The target was a DUF1801 domain-containing protein from Flavobacterium.

Target sequence: MDTETASFFEKLSHPLQAGILHLRDGIKNSFPSLRENIKWNAPNYQYKDIDFLTFNLAKPKEIRLVLHRGAKVKEALTDNLIDDQSGLLQWAAKDRAILTFSSMDEITAQEQNLKAIIQKWMDRL

Starting nanobody, numbered sequentially along its chain: QVQLQESGGGLVQAGGSLRLSCAASGNIFKKYYTGWYRQAPGKEREFVAAIFVNGITGYADSVKGRFTISRDNAKNTVYLQMNSLKPEDTAVYYCASGNRRYWGQGTQVTVSS

In silico complex, binder last:
């Protein structure tokens, strides 16, 4: 864990910080090959040097996780990047989707589906 | 256009049971997860339970073991079976689907001590 990432979590002050830490622990435990850093002023995760999973913590009453394919130019998609059989994802583009949580209970209710979604997304990178 | 309508609320004594229904006017339950939420007077709306398209379910800690969410695709309806009700369960209960785009008008549940 680099110094910037350690400092971010040490200074973390968010009304839902217990939920943020729970999600972080779940991501790290389930996907130990991911690299964690800070990008866009939030925790960010890379697979095969591709940024693909990023927190958005701008709003105090919610936690957003953004699935994407980073800033690099990619080939065009004819369909959404993955088939989300859970119905959890809010699609903003064919390679960009959002999950939103507003409580610890909501996080724990969705974490099995979140893990499956992250694995499917990684498989397409 | 999708509409959601809750029913099945009412007054019940503590320890009793109620079954809430959420009927949809469209094919929404096959495309999006559906959740039950509740709001007590003076409190923020809180998550109660969800059923996902793949059939996985999830619950708030305060209702685990007492509440069961289910779906009947033939009736295009999602249910919330509420057992062992407590006064703390008193609230207006809402169903929501379509990534929380569509909400019902709510049904009142009142649990007397």
């Amino acid at each position: 864990m680099d110094t910037e990432t350690a400092s971010f979590f040490e200074k973390l002050s968010h009304p839902l910080q217990a939920g943020i830490l729970h999600l972080r622990d779940g991501i790290k435990n389930s996907f130990p090959s991911l690299r964690e850093n800070i990008k866009w002023n939030a925790p960010n995760y890379q697979y095969k040097d591709i940024d693909f999973l990023t927190f958005n913590l701008a709003k105090p009453k919610e936690i957003r996780l953004v699935l994407h394919r980073g800033a690099k130019v990619k080939e065009a998609l004819t369909d959404n990047l993955i088939d989300d059989q859970s119905g959890l994802l809010q699609w903003a583009a064919k390679d960009r989707a959002i999950l939103t949580f507003s409580s610890m209970d909501e996080i724990t209710a969705q974490e099995q589906n979140l893990k499956a979604i992250i694995q499917k997304w990684m498989d397409r990178l | 256009q999708v509409q959601l309508q809750e029913s099945g609320g009412g007054l019940v004594q503590a320890g009793g049971s109620l079954r809430l229904s959420c009927a949809a006017s469209g094919n929404i339950f096959k495309k999006y997860y559906t959740g039950w939420y509740r709001q007590a007077p003076g409190k923020e709306r809180e998550f109660v339970a969800a059923i996902f398209v793949n059939g996985i379910t999830g619950y708030a800690d305060s209702v685990k073991g007492r509440f069961t969410i289910s779906r009947d695709n033939a009736k295009n309806t999602v249910y919330l079976q509420m057992n062992s009700l407590k006064p703390e369960d008193t609230a207006v209960y809402y169903c929501a689907s379509g990534n929380r785009r569509y909400w019902g008008q709510g049904t009142q549940v009142t649990v007397s001590s």

All structures and binding effects described here were computed, not measured.

The first candidate carried Tyr33Leu in the nanobody's CDR1, and its predicted affinity decreased sharply. In the parent, Tyr33 rested against target Leu88; with leucine, the nanobody could not be placed reliably on the target. Leucine is hydrophobic but shorter than tyrosine and branched, which suggested that reach or shape mattered here. The starting design remained the parent.

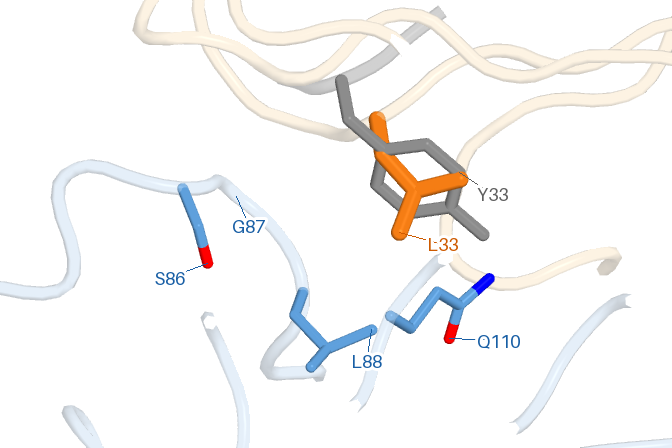
Tyr33Leu, with the old side chain in gray, the new one in orange, and target Ser86, Gly87, Leu88 and Gln110 in blue. Each close-up shows one of several predicted models, with close polar atoms joined by dashes; the text counts only contacts that most of the models share.

Phe52Leu, in CDR2, was computed to be strongly unfavorable. The parent's phenyl ring lay against target Ser86 and Gln110, whereas the mutant had no dependable binding geometry. A flat ring can cover even polar residues closely, and the smaller leucine may have left that space poorly filled.

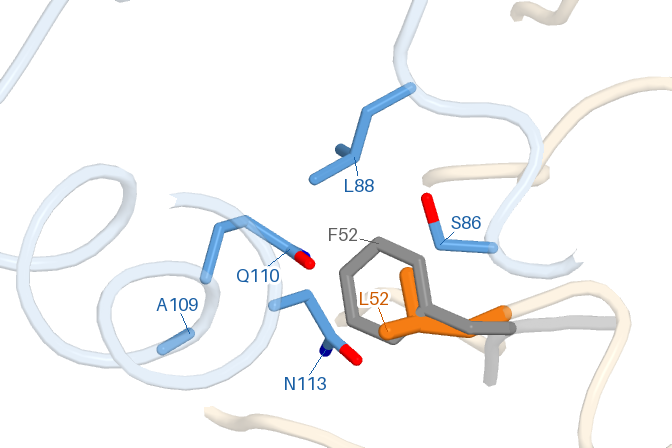
Phe52Leu beside target Ser86, Leu88, Ala109, Gln110 and Asn113.

In CDR3, Arg100Gly had a large negative predicted effect. Arginine had formed a salt bridge with target Glu106 and a hydrogen bond to the backbone of target Thr100. Glycine removes the side chain and also makes a loop more flexible. The modelled complex was too uncertain to show which change mattered.

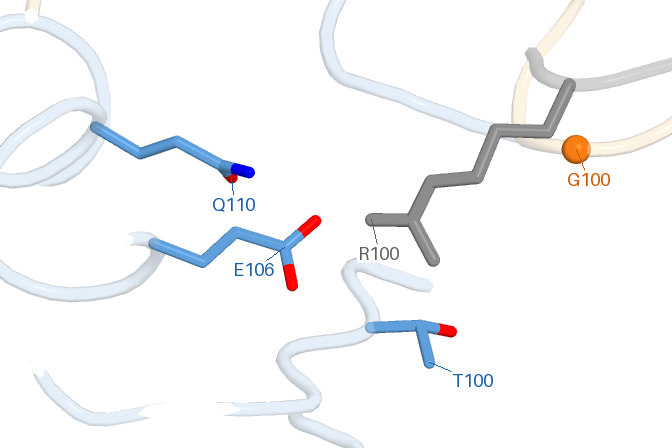
Arg100Gly near target Thr100, Glu106 and Gln110.

The candidate with Asn54Ser in CDR2 was predicted to bind much more weakly. Asn54 had nestled against target Gln85 and Ser86, sharing a main-chain hydrogen bond with Gln85 and another hydrogen bond with target Asn113. No convincing complex emerged for the mutant. Serine is also polar, but it may have been too short to maintain this arrangement.

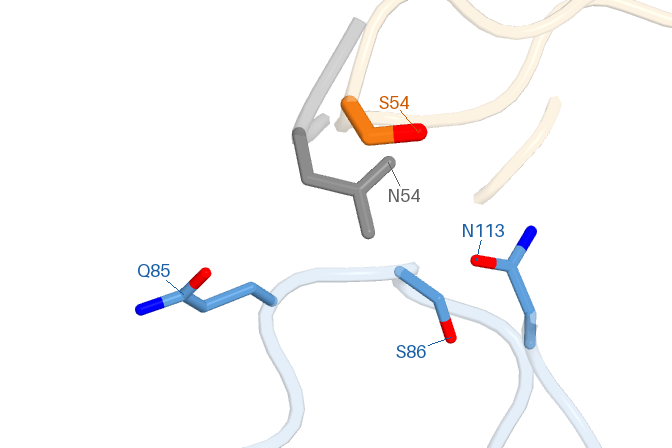
Asn54Ser with target Gln85, Ser86 and Asn113.

Arg100Asp reversed a charge in CDR3, and predicted affinity fell steeply. Where arginine had paired with target Glu106, aspartate would bring two negative charges together. Repulsion was therefore a plausible cause, although the mutant's placement was too doubtful to confirm it.

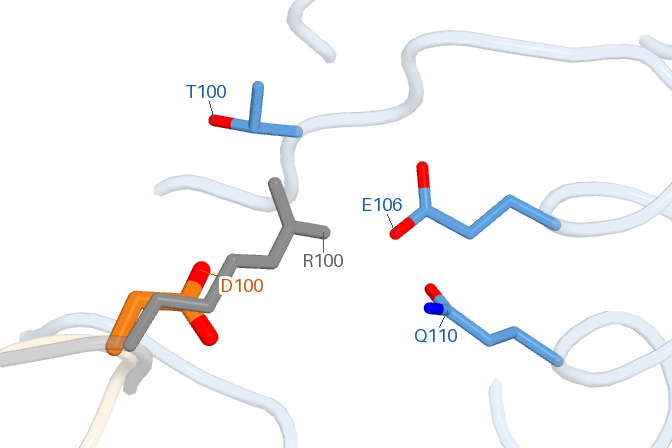
Arg100Asp laid onto the parent's pose, near target Thr100, Glu106 and Gln110.

With Tyr33Met, predicted affinity was essentially unchanged. Methionine kept the contact with target Leu88, and it also touched target Gly87 and shared a main-chain hydrogen bond with it. Elsewhere, nanobody Asn99 moved its hydrogen bond from the backbone of target Leu89 to that of Leu88, while nanobody Asp61 and Arg100 lost theirs to target Asp105 and Thr100, respectively. A long, flexible, nonpolar chain seemed able to replace the ring where leucine could not. With no net gain, the parent was kept.

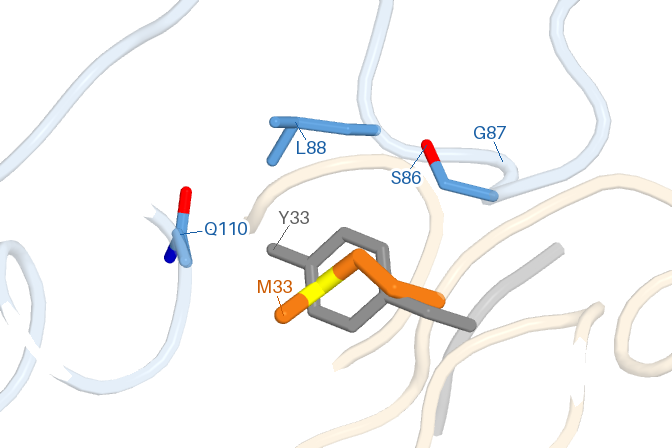
Tyr33Met beside target Ser86, Gly87, Leu88 and Gln110.

Lys31Leu, in CDR1, was computed to be highly unfavorable. Lys31 had only grazed target Gly87, yet the mutant had no well-defined bound position. So faint a contact did not explain the size of the loss.

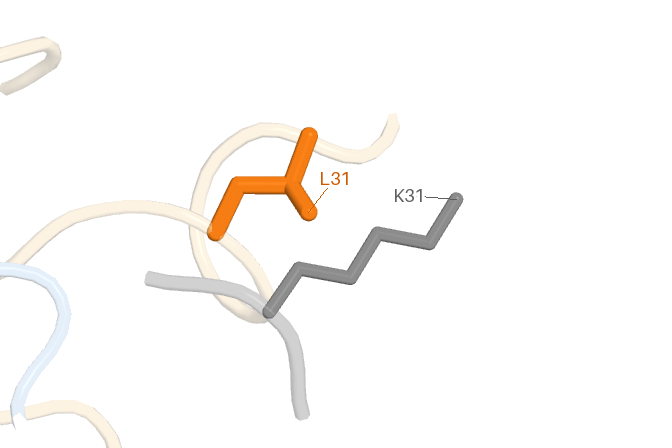
Lys31Leu, with no target residue near enough to be drawn.

The predicted effect of Tyr33Arg was strongly negative. Tyrosine's contact with target Leu88 gave way to an unreliable model of the complex. Arginine is long and flexible like methionine, so length alone appeared insufficient. Its charged tip probably suited the nonpolar Leu88 poorly.

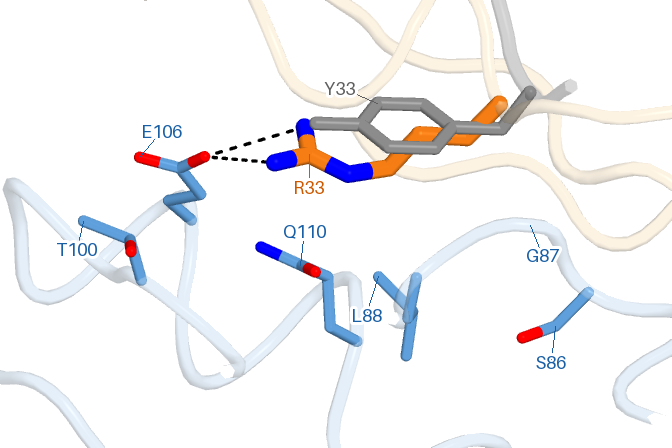
Tyr33Arg among target Ser86, Gly87, Leu88, Thr100, Glu106 and Gln110.

The candidate with Ile56Ser in CDR2 was predicted to bind much more tightly. Isoleucine had leaned on target Gln112, whereas serine formed a hydrogen bond with the neighboring Asn113, in a target helix. Nanobody Phe52 also gained contact with target Leu88. A small hydroxyl group probably matched this amide-rich patch better than a branched hydrocarbon and may have let the loop settle closer. This candidate became the parent.

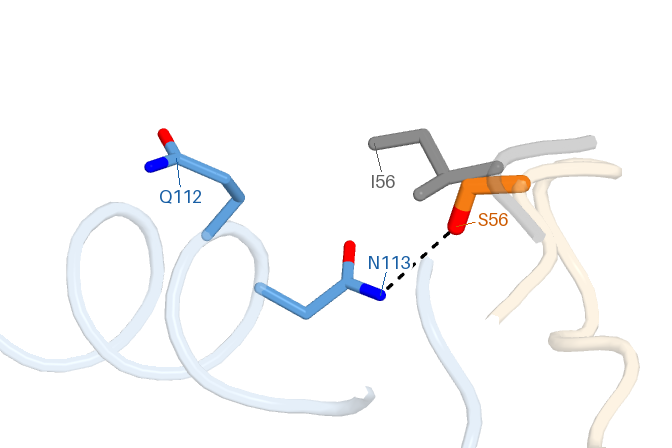
Ile56Ser next to target Gln112 and Asn113.

On the Ser56 parent, Phe52Tyr greatly decreased predicted affinity. Phenylalanine had fitted among target Ser86, Leu88, Ala109 and Gln110. Tyrosine kept most of these contacts but exchanged the packing against Ala109 for a hydrogen bond to its backbone. The hydroxyl may have crowded the site, or cost more to strip of water than the new bond repaid.

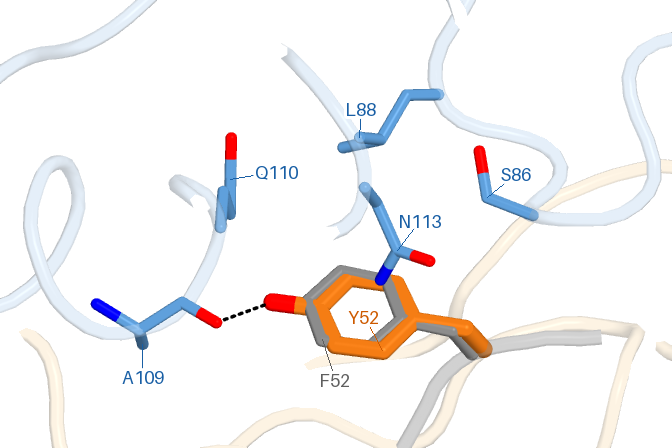
Phe52Tyr among target Ser86, Leu88, Ala109, Gln110 and Asn113.

Arg100Ser was computed to be roughly neutral and was not carried forward. In this parent, arginine made a hydrogen bond to target Ser102 and the salt bridge to target Glu106, while serine made no lasting contact with the target. The salt bridge thus appeared dispensable, at least with Ser56 present. The earlier losses may have owed more to glycine's flexibility and aspartate's charge than to the absence of arginine.

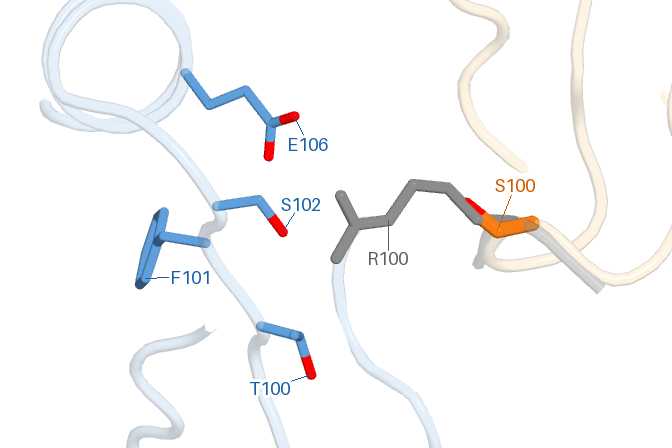
Arg100Ser near target Thr100, Phe101, Ser102 and Glu106.

For Val53Tyr in CDR2, the predicted effect was large and negative. Valine had sat against Ser86 and Gly87 in a target loop, with a main-chain hydrogen bond to Ser86. The mutant gave no trustworthy bound arrangement. Where two backbones approach so closely, there may have been little room for an aromatic ring.

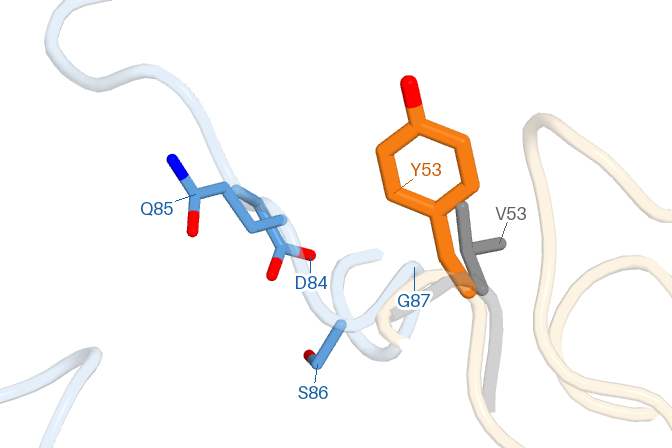
Val53Tyr beside target Asp84, Gln85, Ser86 and Gly87.

Val53Ile added a single carbon at the same position, and predicted affinity decreased. Isoleucine preserved both the main-chain bond to target Ser86 and the packing against Ser86 and Gly87, so the contacts did not account for the decline. Together with the tyrosine result, it suggested a penalty that grew with side-chain size.

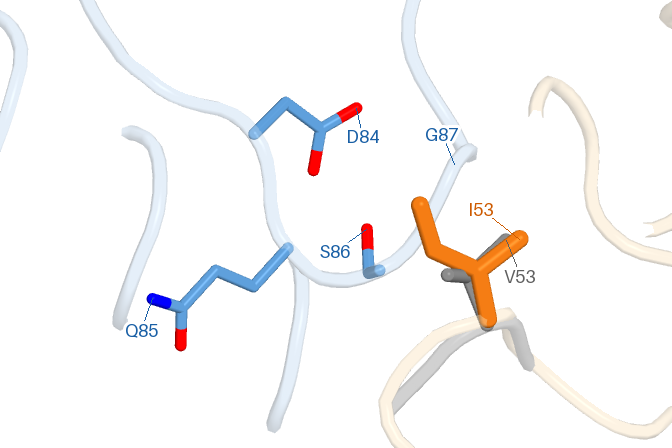
Val53Ile beside target Asp84, Gln85, Ser86 and Gly87.

Tyr33Leu, now combined with Ser56, was predicted to bind far more weakly than the parent. Leucine retained this parent's main-chain bond with target Gly87 and its contact with target Leu88, and added packing against Gly87. Nanobody Asn99 gained a hydrogen bond to the backbone of target Ile98, but nanobody Phe52 lost touch with Leu88. The cost may therefore have been indirect, arising from a poorer fit of neighboring residues.

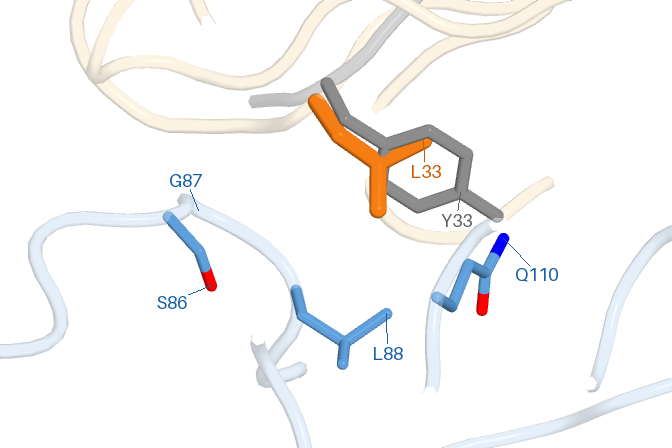
Tyr33Leu in the Ser56 parent, with target Ser86, Gly87, Leu88 and Gln110.

Phe52Leu was also made in the Ser56 parent, where it was computed to be very unfavorable. The ring had contacted target Ser86, Leu88, Ala109 and Gln110, and without it the binding mode was unresolved. Since both leucine and tyrosine fared badly, the site seemed to prefer an aromatic ring with no polar tip.

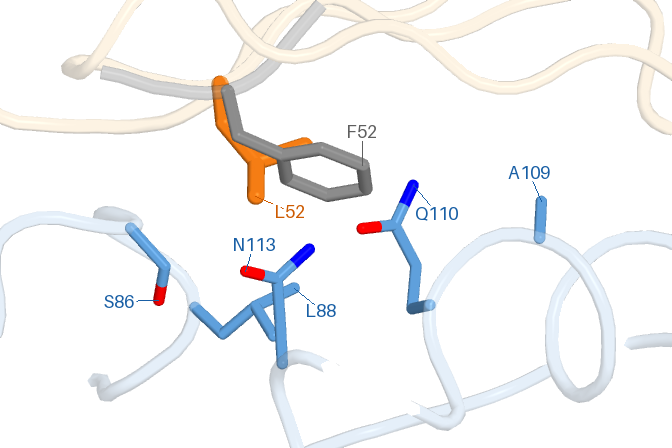
Phe52Leu in the Ser56 parent, with target Ser86, Leu88, Ala109, Gln110 and Asn113.

With Asn99His in CDR3, predicted affinity increased greatly. In the parent, asparagine only rested against Gln90, in a target strand. Histidine kept that contact, extended its packing to target Leu89 and formed a hydrogen bond with the Leu89 backbone, although nanobody Tyr33 lost its main-chain bond to target Gly87. The imidazole ring probably helped by offering a flat surface and a hydrogen-bonding group in one compact side chain. This candidate, carrying Ser56 and His99, became the parent.

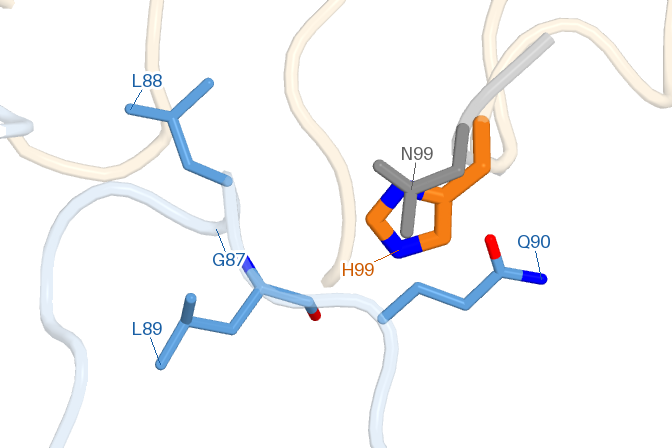
Asn99His alongside target Gly87, Leu88, Leu89 and Gln90.

His99Tyr had a negative predicted effect. Like histidine, tyrosine lay against target Leu89 and Gln90 and bonded to the Leu89 backbone, so the contacts left the difference unexplained. The larger ring may simply have fitted less comfortably.

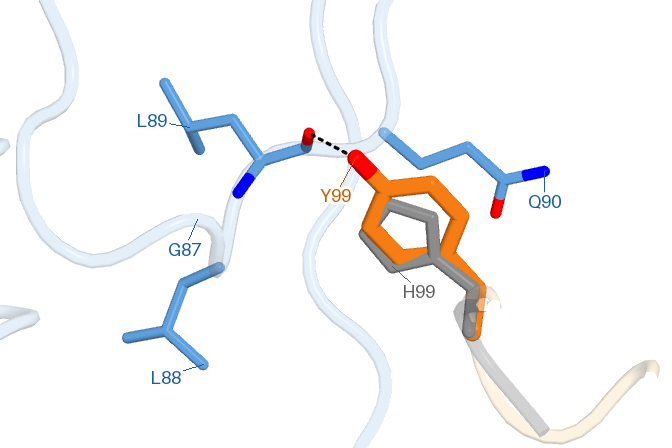
His99Tyr alongside target Gly87, Leu88, Leu89 and Gln90.

The His99Thr candidate was predicted to bind more weakly than the parent. Threonine still touched target Gln90 but lost both the packing and the hydrogen bond at target Leu89. Nanobody Tyr33 regained its main-chain bond with target Gly87, and nanobody Tyr37 bonded to target Glu106, while nanobody Asn54 no longer rested on target Ser86. The new bonds apparently did not make up for the lost contacts, and histidine was retained.

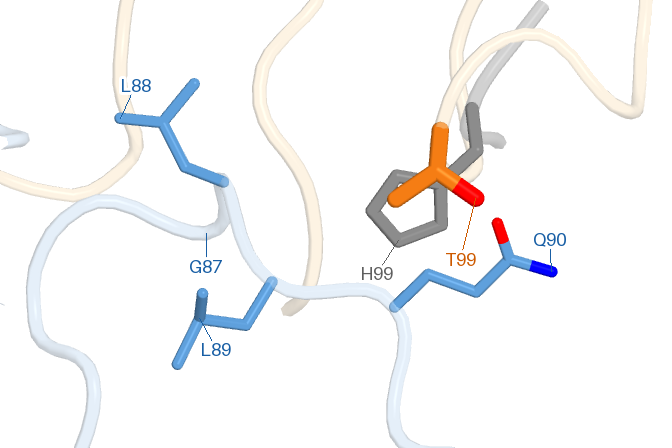
His99Thr alongside target Gly87, Leu88, Leu89 and Gln90.

In the parent carrying Ser56 and His99, Tyr33Leu was computed to be unfavorable. Both side chains contacted target Leu88, and no lost interaction explained the result. The penalty was smaller than in the earlier parents, perhaps because the rest of the interface now tolerated an imperfect shape better.

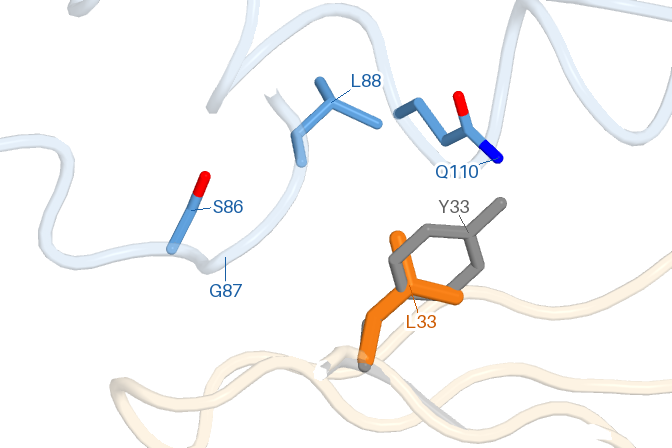
Tyr33Leu in the Ser56 and His99 parent, with target Ser86, Gly87, Leu88 and Gln110.

The best design overall carried Ile56Ser and Asn99His. It was predicted to bind much more tightly than the starting nanobody, and its interface was modelled with confidence.

Final sequence: QVQLQESGGGLVQAGGSLRLSCAASGNIFKKYYTGWYRQAPGKEREFVAAIFVNGSTGYADSVKGRFTISRDNAKNTVYLQMNSLKPEDTAVYYCASGHRRYWGQGTQVTVSS

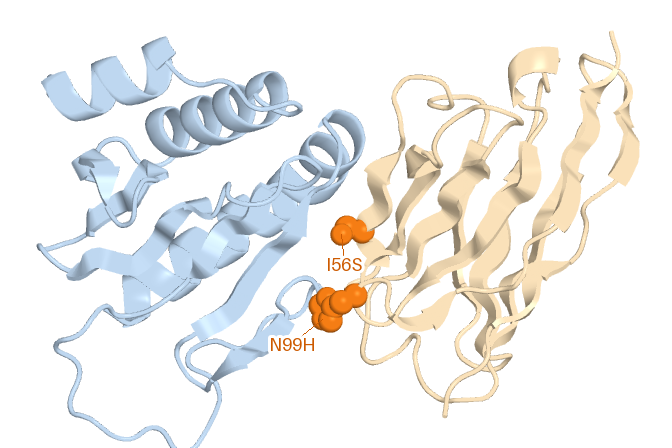
The whole final complex, with the target in pale blue, the nanobody in pale orange, and the Ile56Ser and Asn99His side chains as orange spheres.

Taken together, the predictions favored a binder that fitted closely along target Gln85 to Gln90 while also reaching the helical residues from Asp105 to Asn113. The nanobody's CDR2 carried much of this interface. It did best with a plain aromatic ring at Phe52, a small nonpolar side chain at Val53, an amide at Asn54 and a small hydroxyl-bearing side chain at Ser56. Val53 and Asn54 paired their backbones with the target loop, and Asn54 and Ser56 both formed hydrogen bonds with target Asn113.

Outside CDR2, the predictions favored histidine's compact polar ring at nanobody position 99, against target Leu89 and Gln90. At position 33 they favored tyrosine against target Leu88, with methionine an even exchange in the starting design. Nanobody Arg100 paired with target Glu106, though serine was tolerated in its place. The framework residues Phe47, Ala60 and Asp61 met the target around Asp105, but they were never mutated, so their preferences remained unknown.

The changes to avoid in the nanobody, according to the predictions, were leucine at positions 31, 33 or 52, arginine at 33, a hydroxyl on the ring at 52, extra bulk at 53, serine at 54, tyrosine or threonine in place of His99, and glycine or aspartate at 100. An added hydrogen bond was not enough to raise predicted affinity: the gains came where the side chain's size and polarity also appeared to suit the target surface.